The target is the ribosomal-protein-alanine N-acetyltransferase from Chitinophaga.

Target sequence: MNKLPDIFPQLTTDRLLLEPVTMDMLEDIFFLFTDPHVVRFYHVMPFSTMGKAMELIRHFHKAFREKEGIRWAMILKGSRQVIGTIGLHQFNASNRAAFSFDISSNWWKKGFLTEAMHAVLHYAYQELQLHRIQAEVVNLKSDVTAILDLFGFVKEGQLRDWQRHNDVYGDMHVYALLKNEYRGL

Starting minibinder sequence: MKKETKMILFKYKGYDYKAFIFANEETGEGYIAAIFRLDKKDPFKKYKYVAETPAENINLDLIKEAID

Predicted complex (target, then binder):
């Protein structure tokens, strides 16, 4: 059963704290999501206003309270800087969820995303007992495919002209990882 | 939508505050002041969220009332 706990489960890696996204982070979230290179997944569109950042933070809090999703802020231990977010959403009765992350382009290719994904996927398969995790990618680039491949995600499809943003149509790419394919890194 | 966010710094009752004032996206009308207080015990000098209030215009007295 995919039952998120009442108390937010904080996670820790070698260099990161994975904590709830809070209103203390309003400015950090604003700057993170004004970078169009950050938005790689179907569920989030880039925005440029502080009001939209506030709405997103409220959405994450509401989703966790209602057990519909969980979103961690990725926080550097040494500076307390928020470098991204990572999480699970769209839980359902078939023990599956969608997975996504948003990381500042300044922090790509330094192993932080790998650390966070290890922690989140371990939590998802071991603590939440999920069977399937999928990634719905709308801005597919080699860095996204490389990290998904590293963790054993399998490409299942490409949905042509799935999303429309500012009158530009784009594809959605579906990747998935099953519990029996996860190696526990 | 281009929206300008204003930031103000002020002291009140022995604390240092920062407020961001920005358009209310939920209603499409008016402004919000999101108010933060410097956590003096935080070695990283982080501000903590303490309150929000409608901000029809920049009005420091209304912001201070929301803190109280």

All structures and binding effects here were computed rather than measured, so they may be mistaken.

## Design 1: F44L

F44L was predicted to be neutral. The binder's loop residue F44 lay against target G78, S79 and R80, and leucine kept the latter two. Binder K46 also lost its hydrogen bond to the target R80 backbone, and binder K48 left target D24, so these contacts seemed to matter little. The parent sequence was unchanged.

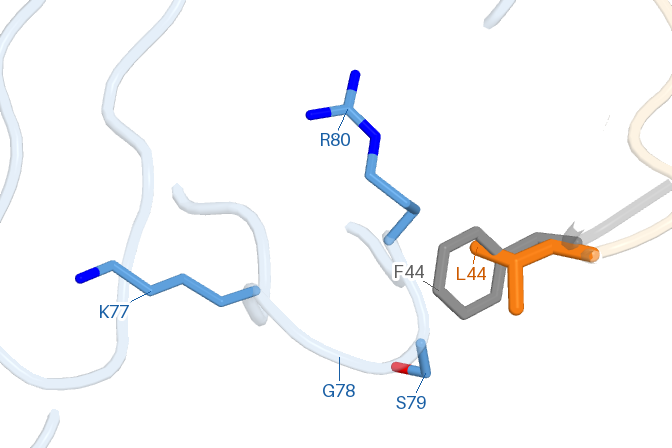
F44L beside target K77, G78, S79 and R80, with the old side chain gray, the new one orange and target residues blue. In every panel, a dashed line is a polar contact in that particular model; some don't hold up in repeat predictions, and the text doesn't count them.

## Design 2: F22L, F36Q

Together, F22L and F36Q were predicted to weaken binding greatly. In the parent sequence, F22 on strand 2 covered target L26, M50, G51 and M54, while F36 on strand 3 met target D24 and L26. The variant could not be placed reliably, perhaps because both rings were taken from a largely hydrophobic surface.

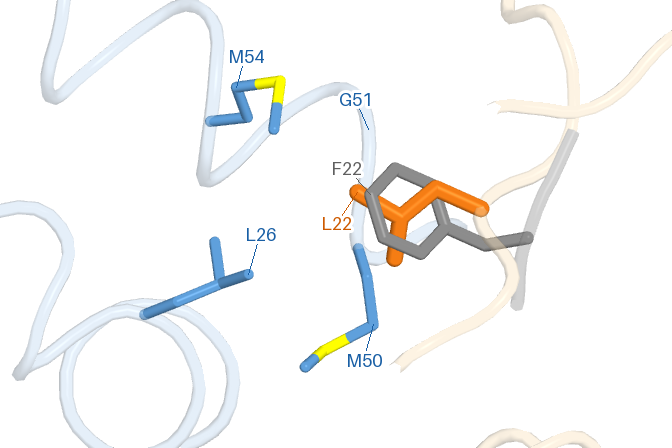
F22L with target L26, M50, G51 and M54.

## Design 3: F36W, Y49N

With F36W and Y49N, predicted affinity fell sharply. Binder Y49 on strand 4 had rested on target M23 and D24, with a backbone hydrogen bond to the latter. No dependable complex emerged. Tryptophan may have crowded target L26, or asparagine may have supported the strand poorly.

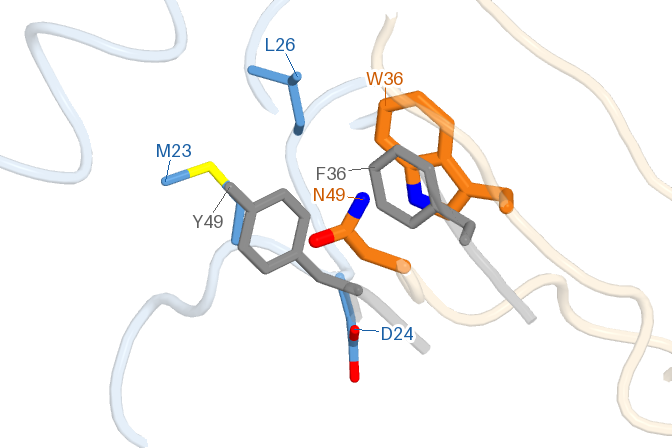
F36W and Y49N near target M23, D24 and L26.

## Design 4: F20L, E26R

The pair F20L and E26R was predicted to be beneficial and entered the parent sequence. On strand 2, F20 had touched target E27 and M50, whereas leucine kept only E27. In the binder's loop, E26 had grazed target E55 and R58, and arginine now put a positive charge near R58. Binder F36 and E52 also lost some packing. These contacts do not explain the gain.

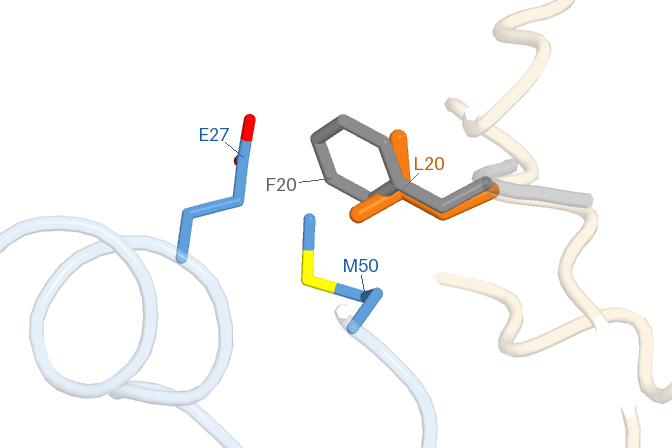
F20L alongside target E27 and M50.

## Design 5: M1F, K46R

M1F with K46R was predicted to be tolerated, without a gain, and was not kept. Neither residue at binder position 1 held a steady contact. In the loop, R46 still leaned on target R80, close to its like charge, but lacked the lysine's hydrogen bond to that residue's backbone.

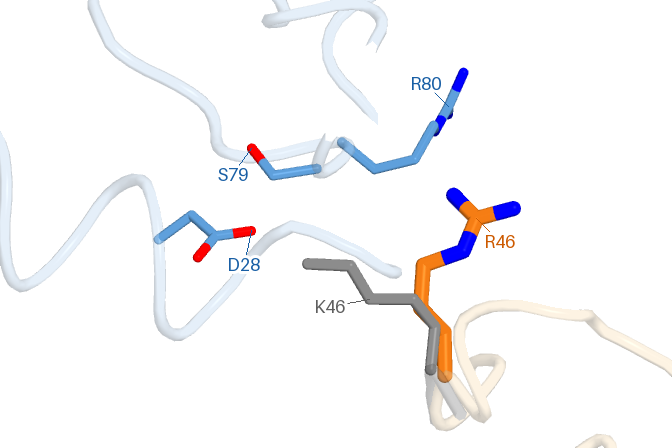
K46R near target D28, S79 and R80.

## Design 6: E25Y

E25Y was predicted to weaken binding. The binder's loop glutamate had hydrogen-bonded to target T49 and packed against G51 and K52. Tyrosine retained only G51, and binder I32 lost contact with target M54. A carboxylate probably suits this spot because it can accept a hydrogen bond while sitting beside a lysine.

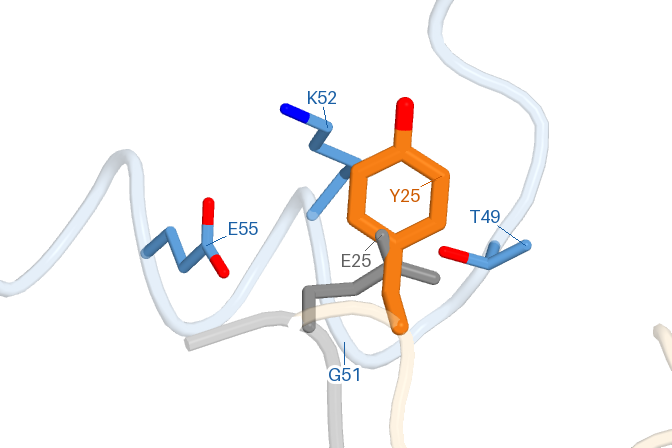
E25Y with target T49, G51, K52 and E55.

## Design 7: M1F

On its own, M1F left predicted affinity about level, and the parent sequence kept methionine. The original residue had no stable partner and the ring only brushed target S48, apparently burying too little surface to help.

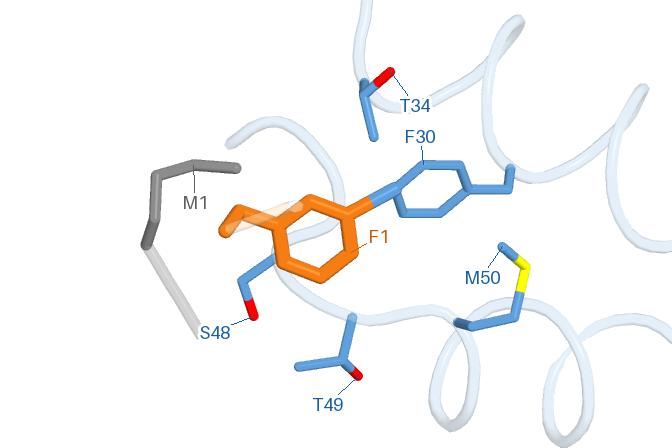
M1F near target F30, T34, S48, T49 and M50, with the old binder overlaid on the new pose.

## Design 8: K18Q, F22W, I32P, K48R

Combining K18Q, F22W, I32P and K48R was predicted to be severely damaging. Binder K18 had formed a salt bridge with target E27, F22 and I32 had shared target M54, and K48 had touched target D24. The new binding mode was uncertain. Proline could have disrupted strand 3, though the lost charge or bulkier ring may also have contributed.

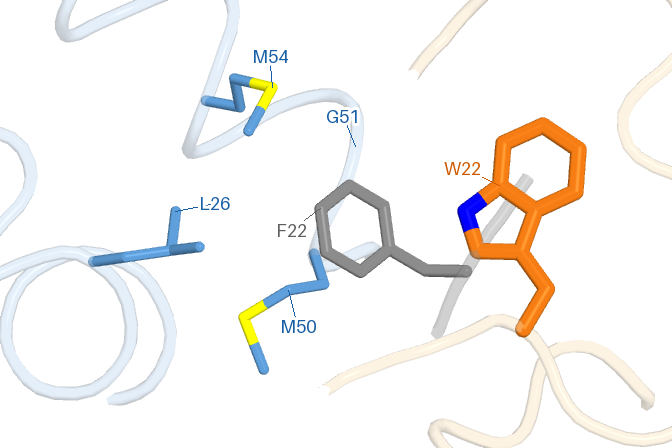
F22W overlaid on the earlier pose, with target L26, M50, G51 and M54.

## Design 9: L20V, F44W, K48A, Y49F

Predicted affinity fell steeply with L20V, F44W, K48A and Y49F. The original residues had met target E27, the G78 to R80 loop, D24 and M23, and no trustworthy placement was found for their replacements. Shortening two strand side chains while enlarging the loop ring may have spoiled the fit.

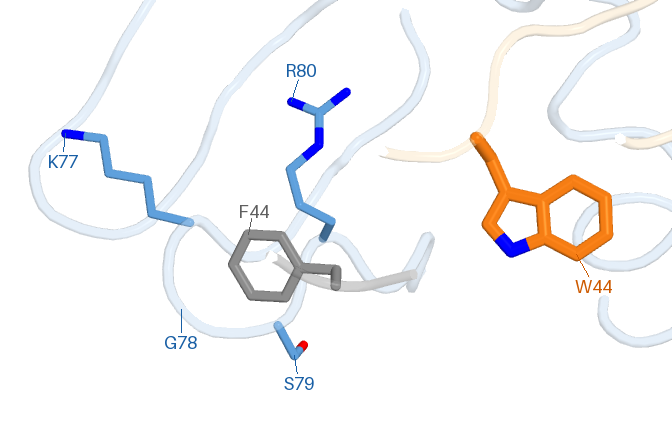
F44W superimposed on the earlier pose, beside target K77, G78, S79 and R80.

## Design 10: F22Y, A23V, E25A, R26K

The set F22Y, A23V, E25A and R26K was predicted to be strongly deleterious, and its contacts could not be assigned with confidence. Alanine removed the carboxylate that had bonded to target T49, while tyrosine added a hydroxyl to the ring facing target L26, M50 and M54. Either is a plausible cause, but neither was isolated.

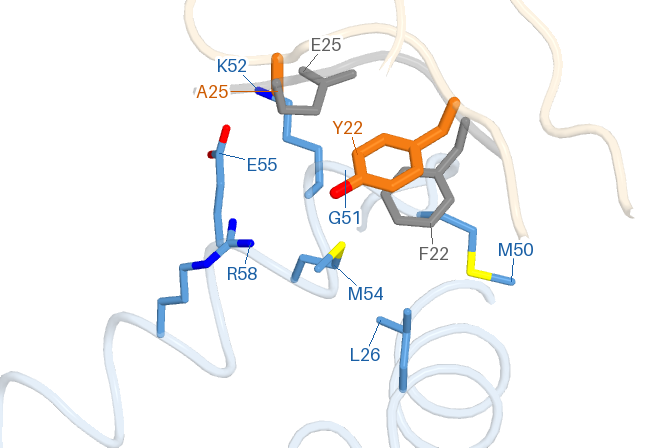
F22Y and E25A among target L26, M50, G51, K52 and M54.

## Design 11: A34R, F44Y

A34R plus F44Y was predicted to weaken binding drastically. Binder A34 on strand 3 had just reached target L26 and M54, where a long, charged arginine would probably fit badly. With the complex unresolved, an effect of tyrosine at the target's G78 to R80 loop could not be excluded.

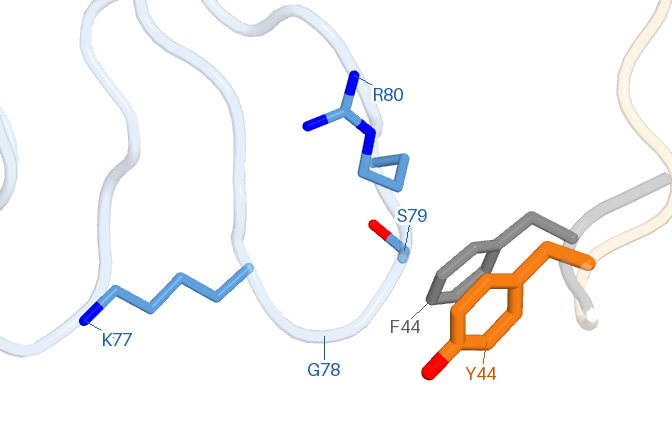
F44Y laid over the earlier pose, with target K77, G78, S79 and R80.

## Design 12: Y49F

Y49F was predicted to be neutral and was not carried forward. Phenylalanine kept the packing on target M23 and the backbone hydrogen bond to D24, but no longer packed against D24. Binder E52 regained target M54. The hydroxyl seemed dispensable, which suggests that this change alone did not account for design 9.

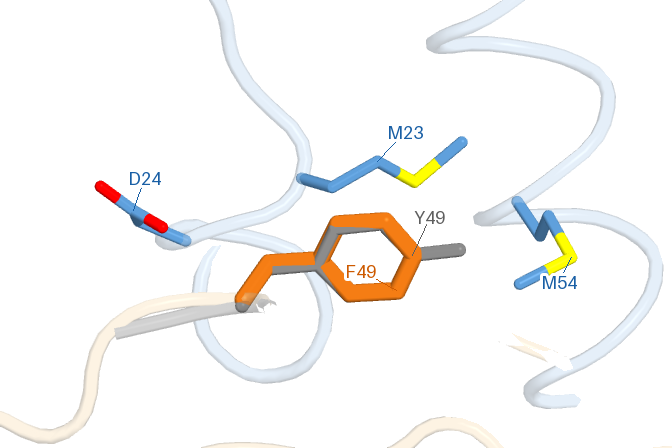
Y49F with target M23, D24 and M54.

## Design 13: P54A

P54A was predicted to be advantageous and joined the parent sequence. Neither residue at this strand 4 position touched the target consistently, so the contacts offer no explanation. Alanine restores the backbone NH that proline lacks and may have steadied the binder's sheet.

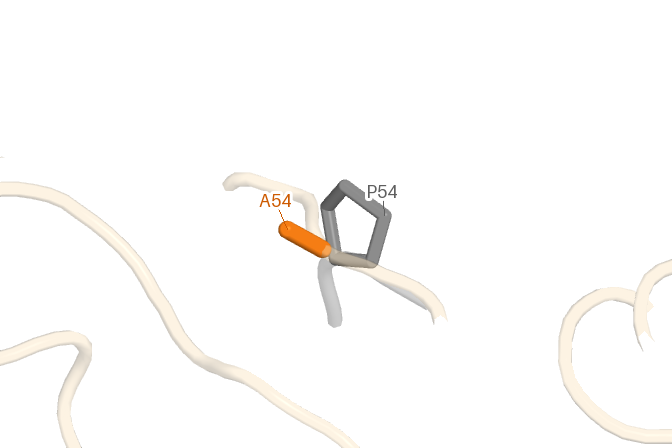
P54A, with no target residue close enough to draw.

## Design 14: F36E, Y47R

F36E and Y47R were jointly predicted to be highly damaging. Binder F36 had covered target L26, while Y47 on strand 4 only skimmed target D24. The variant had no convincing docked arrangement. Putting a carboxylate against a leucine, near an aspartate, is a likely cost, although the arginine's share is unknown.

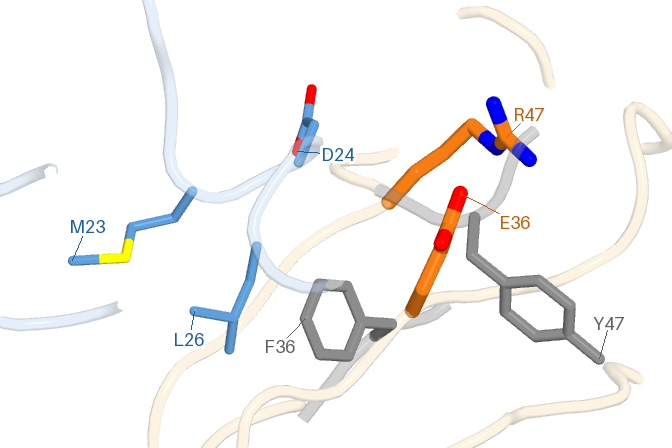
F36E and Y47R mapped onto the earlier pose, near target M23, D24 and L26.

## Design 15: F22G, R26Q

F22G with R26Q brought a large fall in predicted affinity. Glycine lost all of the ring's contacts with target L26, M50, G51 and M54, and glutamine just grazed target E55. Binder A34 picked up target M54, but this apparently could not replace the missing ring.

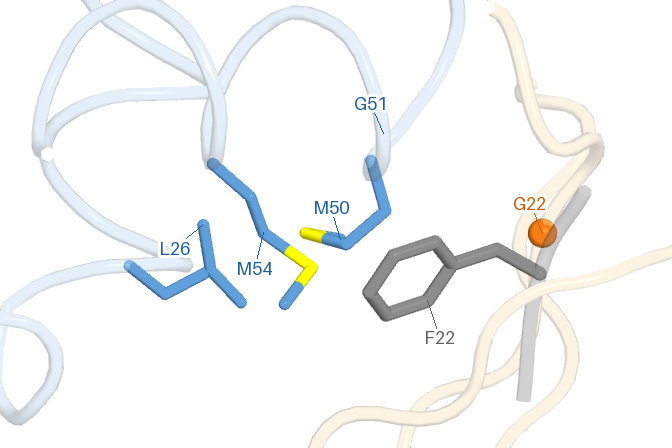
F22G opposite target L26, M50, G51 and M54.

## Design 16: K3D, E4G, K46R, N59T

Predicted affinity rose with K3D, E4G, K46R and N59T, and all four loop changes passed into the parent sequence. Binder K3 had only brushed target S48 and T49. Aspartate packed against target F30 and T49 and hydrogen-bonded to the M50 backbone, while binder M1 settled onto target E27 and M50.

Binder positions 4 and 59 had no steady contacts before or after, and R46 behaved as in design 5. Closer engagement of the N-terminus, perhaps helped by glycine's flexibility, is the likeliest explanation, though no change was tested alone.

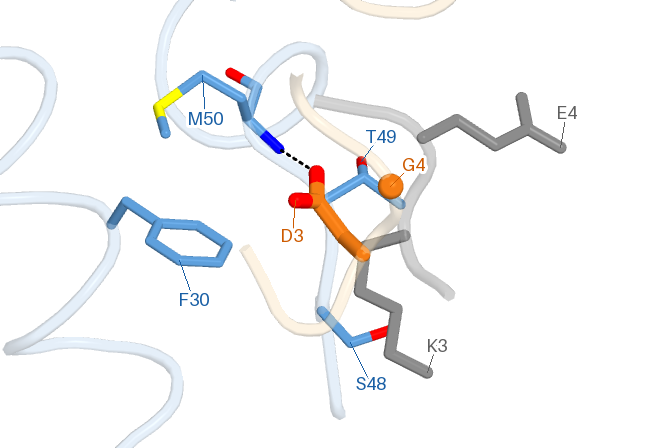
K3D and E4G beside target F30, S48, T49 and M50.

## Design 17: F22V

F22V alone was predicted to be strongly deleterious. Valine reached target M50 and G51 but not L26 or M54. Binder A34 gained target M54, while L20 lost a contact it had by then made with target M50. A short, branched side chain seemed unable to span this patch.

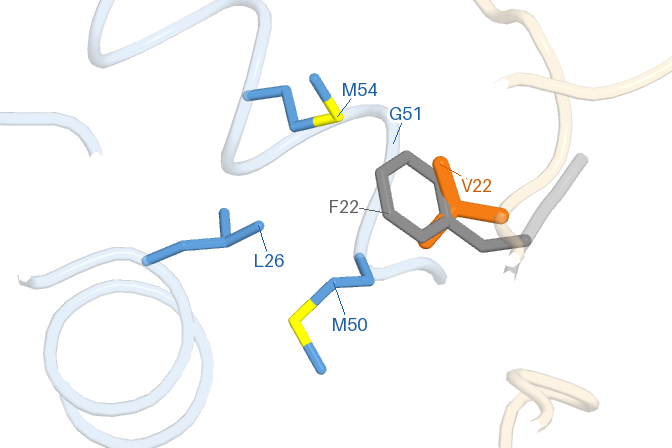
F22V facing target L26, M50, G51 and M54.

## Design 18: F22L, F44H

F22L together with F44H was predicted to weaken binding severely. Leucine held target M50, G51 and M54 but missed L26, and histidine kept target S79 and R80 but missed G78. Binder L20 again lost target M50. Since giving up target G78 was tolerated in design 1, suspicion falls on F22L, although histidine's polarity may also have mattered.

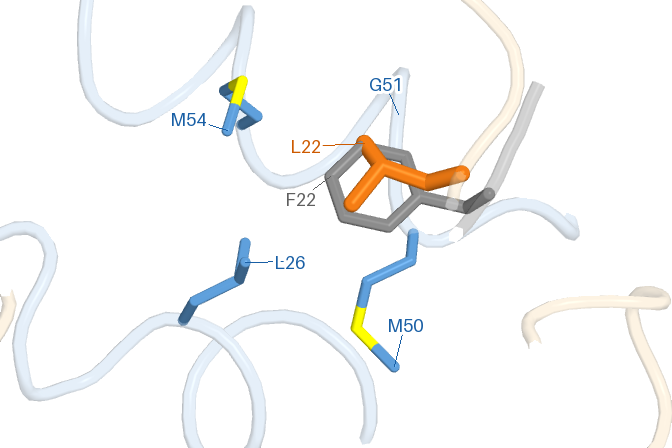
F22L against target L26, M50, G51 and M54.

## What the predictions favor

The best overall was design 16, predicted to bind far better than the start. It carried K3D, E4G, F20L, E26R, K46R, P54A and N59T.

Final sequence: MKDGTKMILFKYKGYDYKALIFANERTGEGYIAAIFRLDKKDPFKRYKYVAETAAENITLDLIKEAID

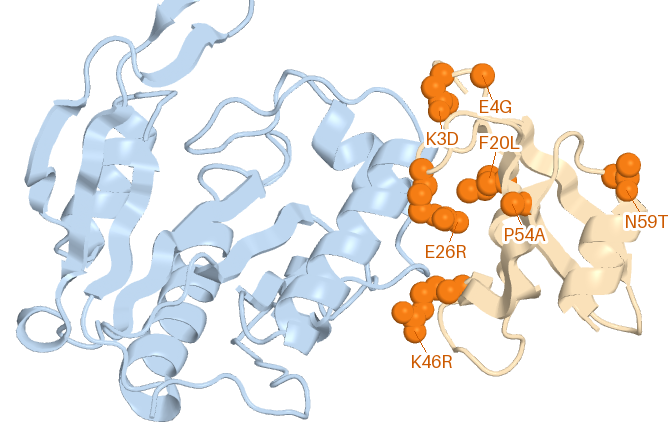
The final complex, with the target pale blue, the binder pale orange and side chains that differ from the start as orange spheres.

Above all, the predictions favor phenylalanine at binder position 22, spanning target L26, M50, G51 and M54. Every design that replaced it fared much worse, though only valine was tried alone. Hydrophobic L20, I32 and F36 and a small A34 surrounded it in the best binder, with evidence for each coming only from combined changes.

At the rim, the predictions favor binder E25 bonding to target T49, and an N-terminus in which D3 reaches the target M50 backbone. The best design also kept salt bridges from binder K18 to target E27 and from binder E52 to target R58. Binder position 44 accepted leucine, position 49 accepted phenylalanine, and alanine was preferred to proline at 54. The changes to avoid appear to be shrinking F22, losing the E25 carboxylate, putting charge against the hydrophobic patch and introducing proline into a strand.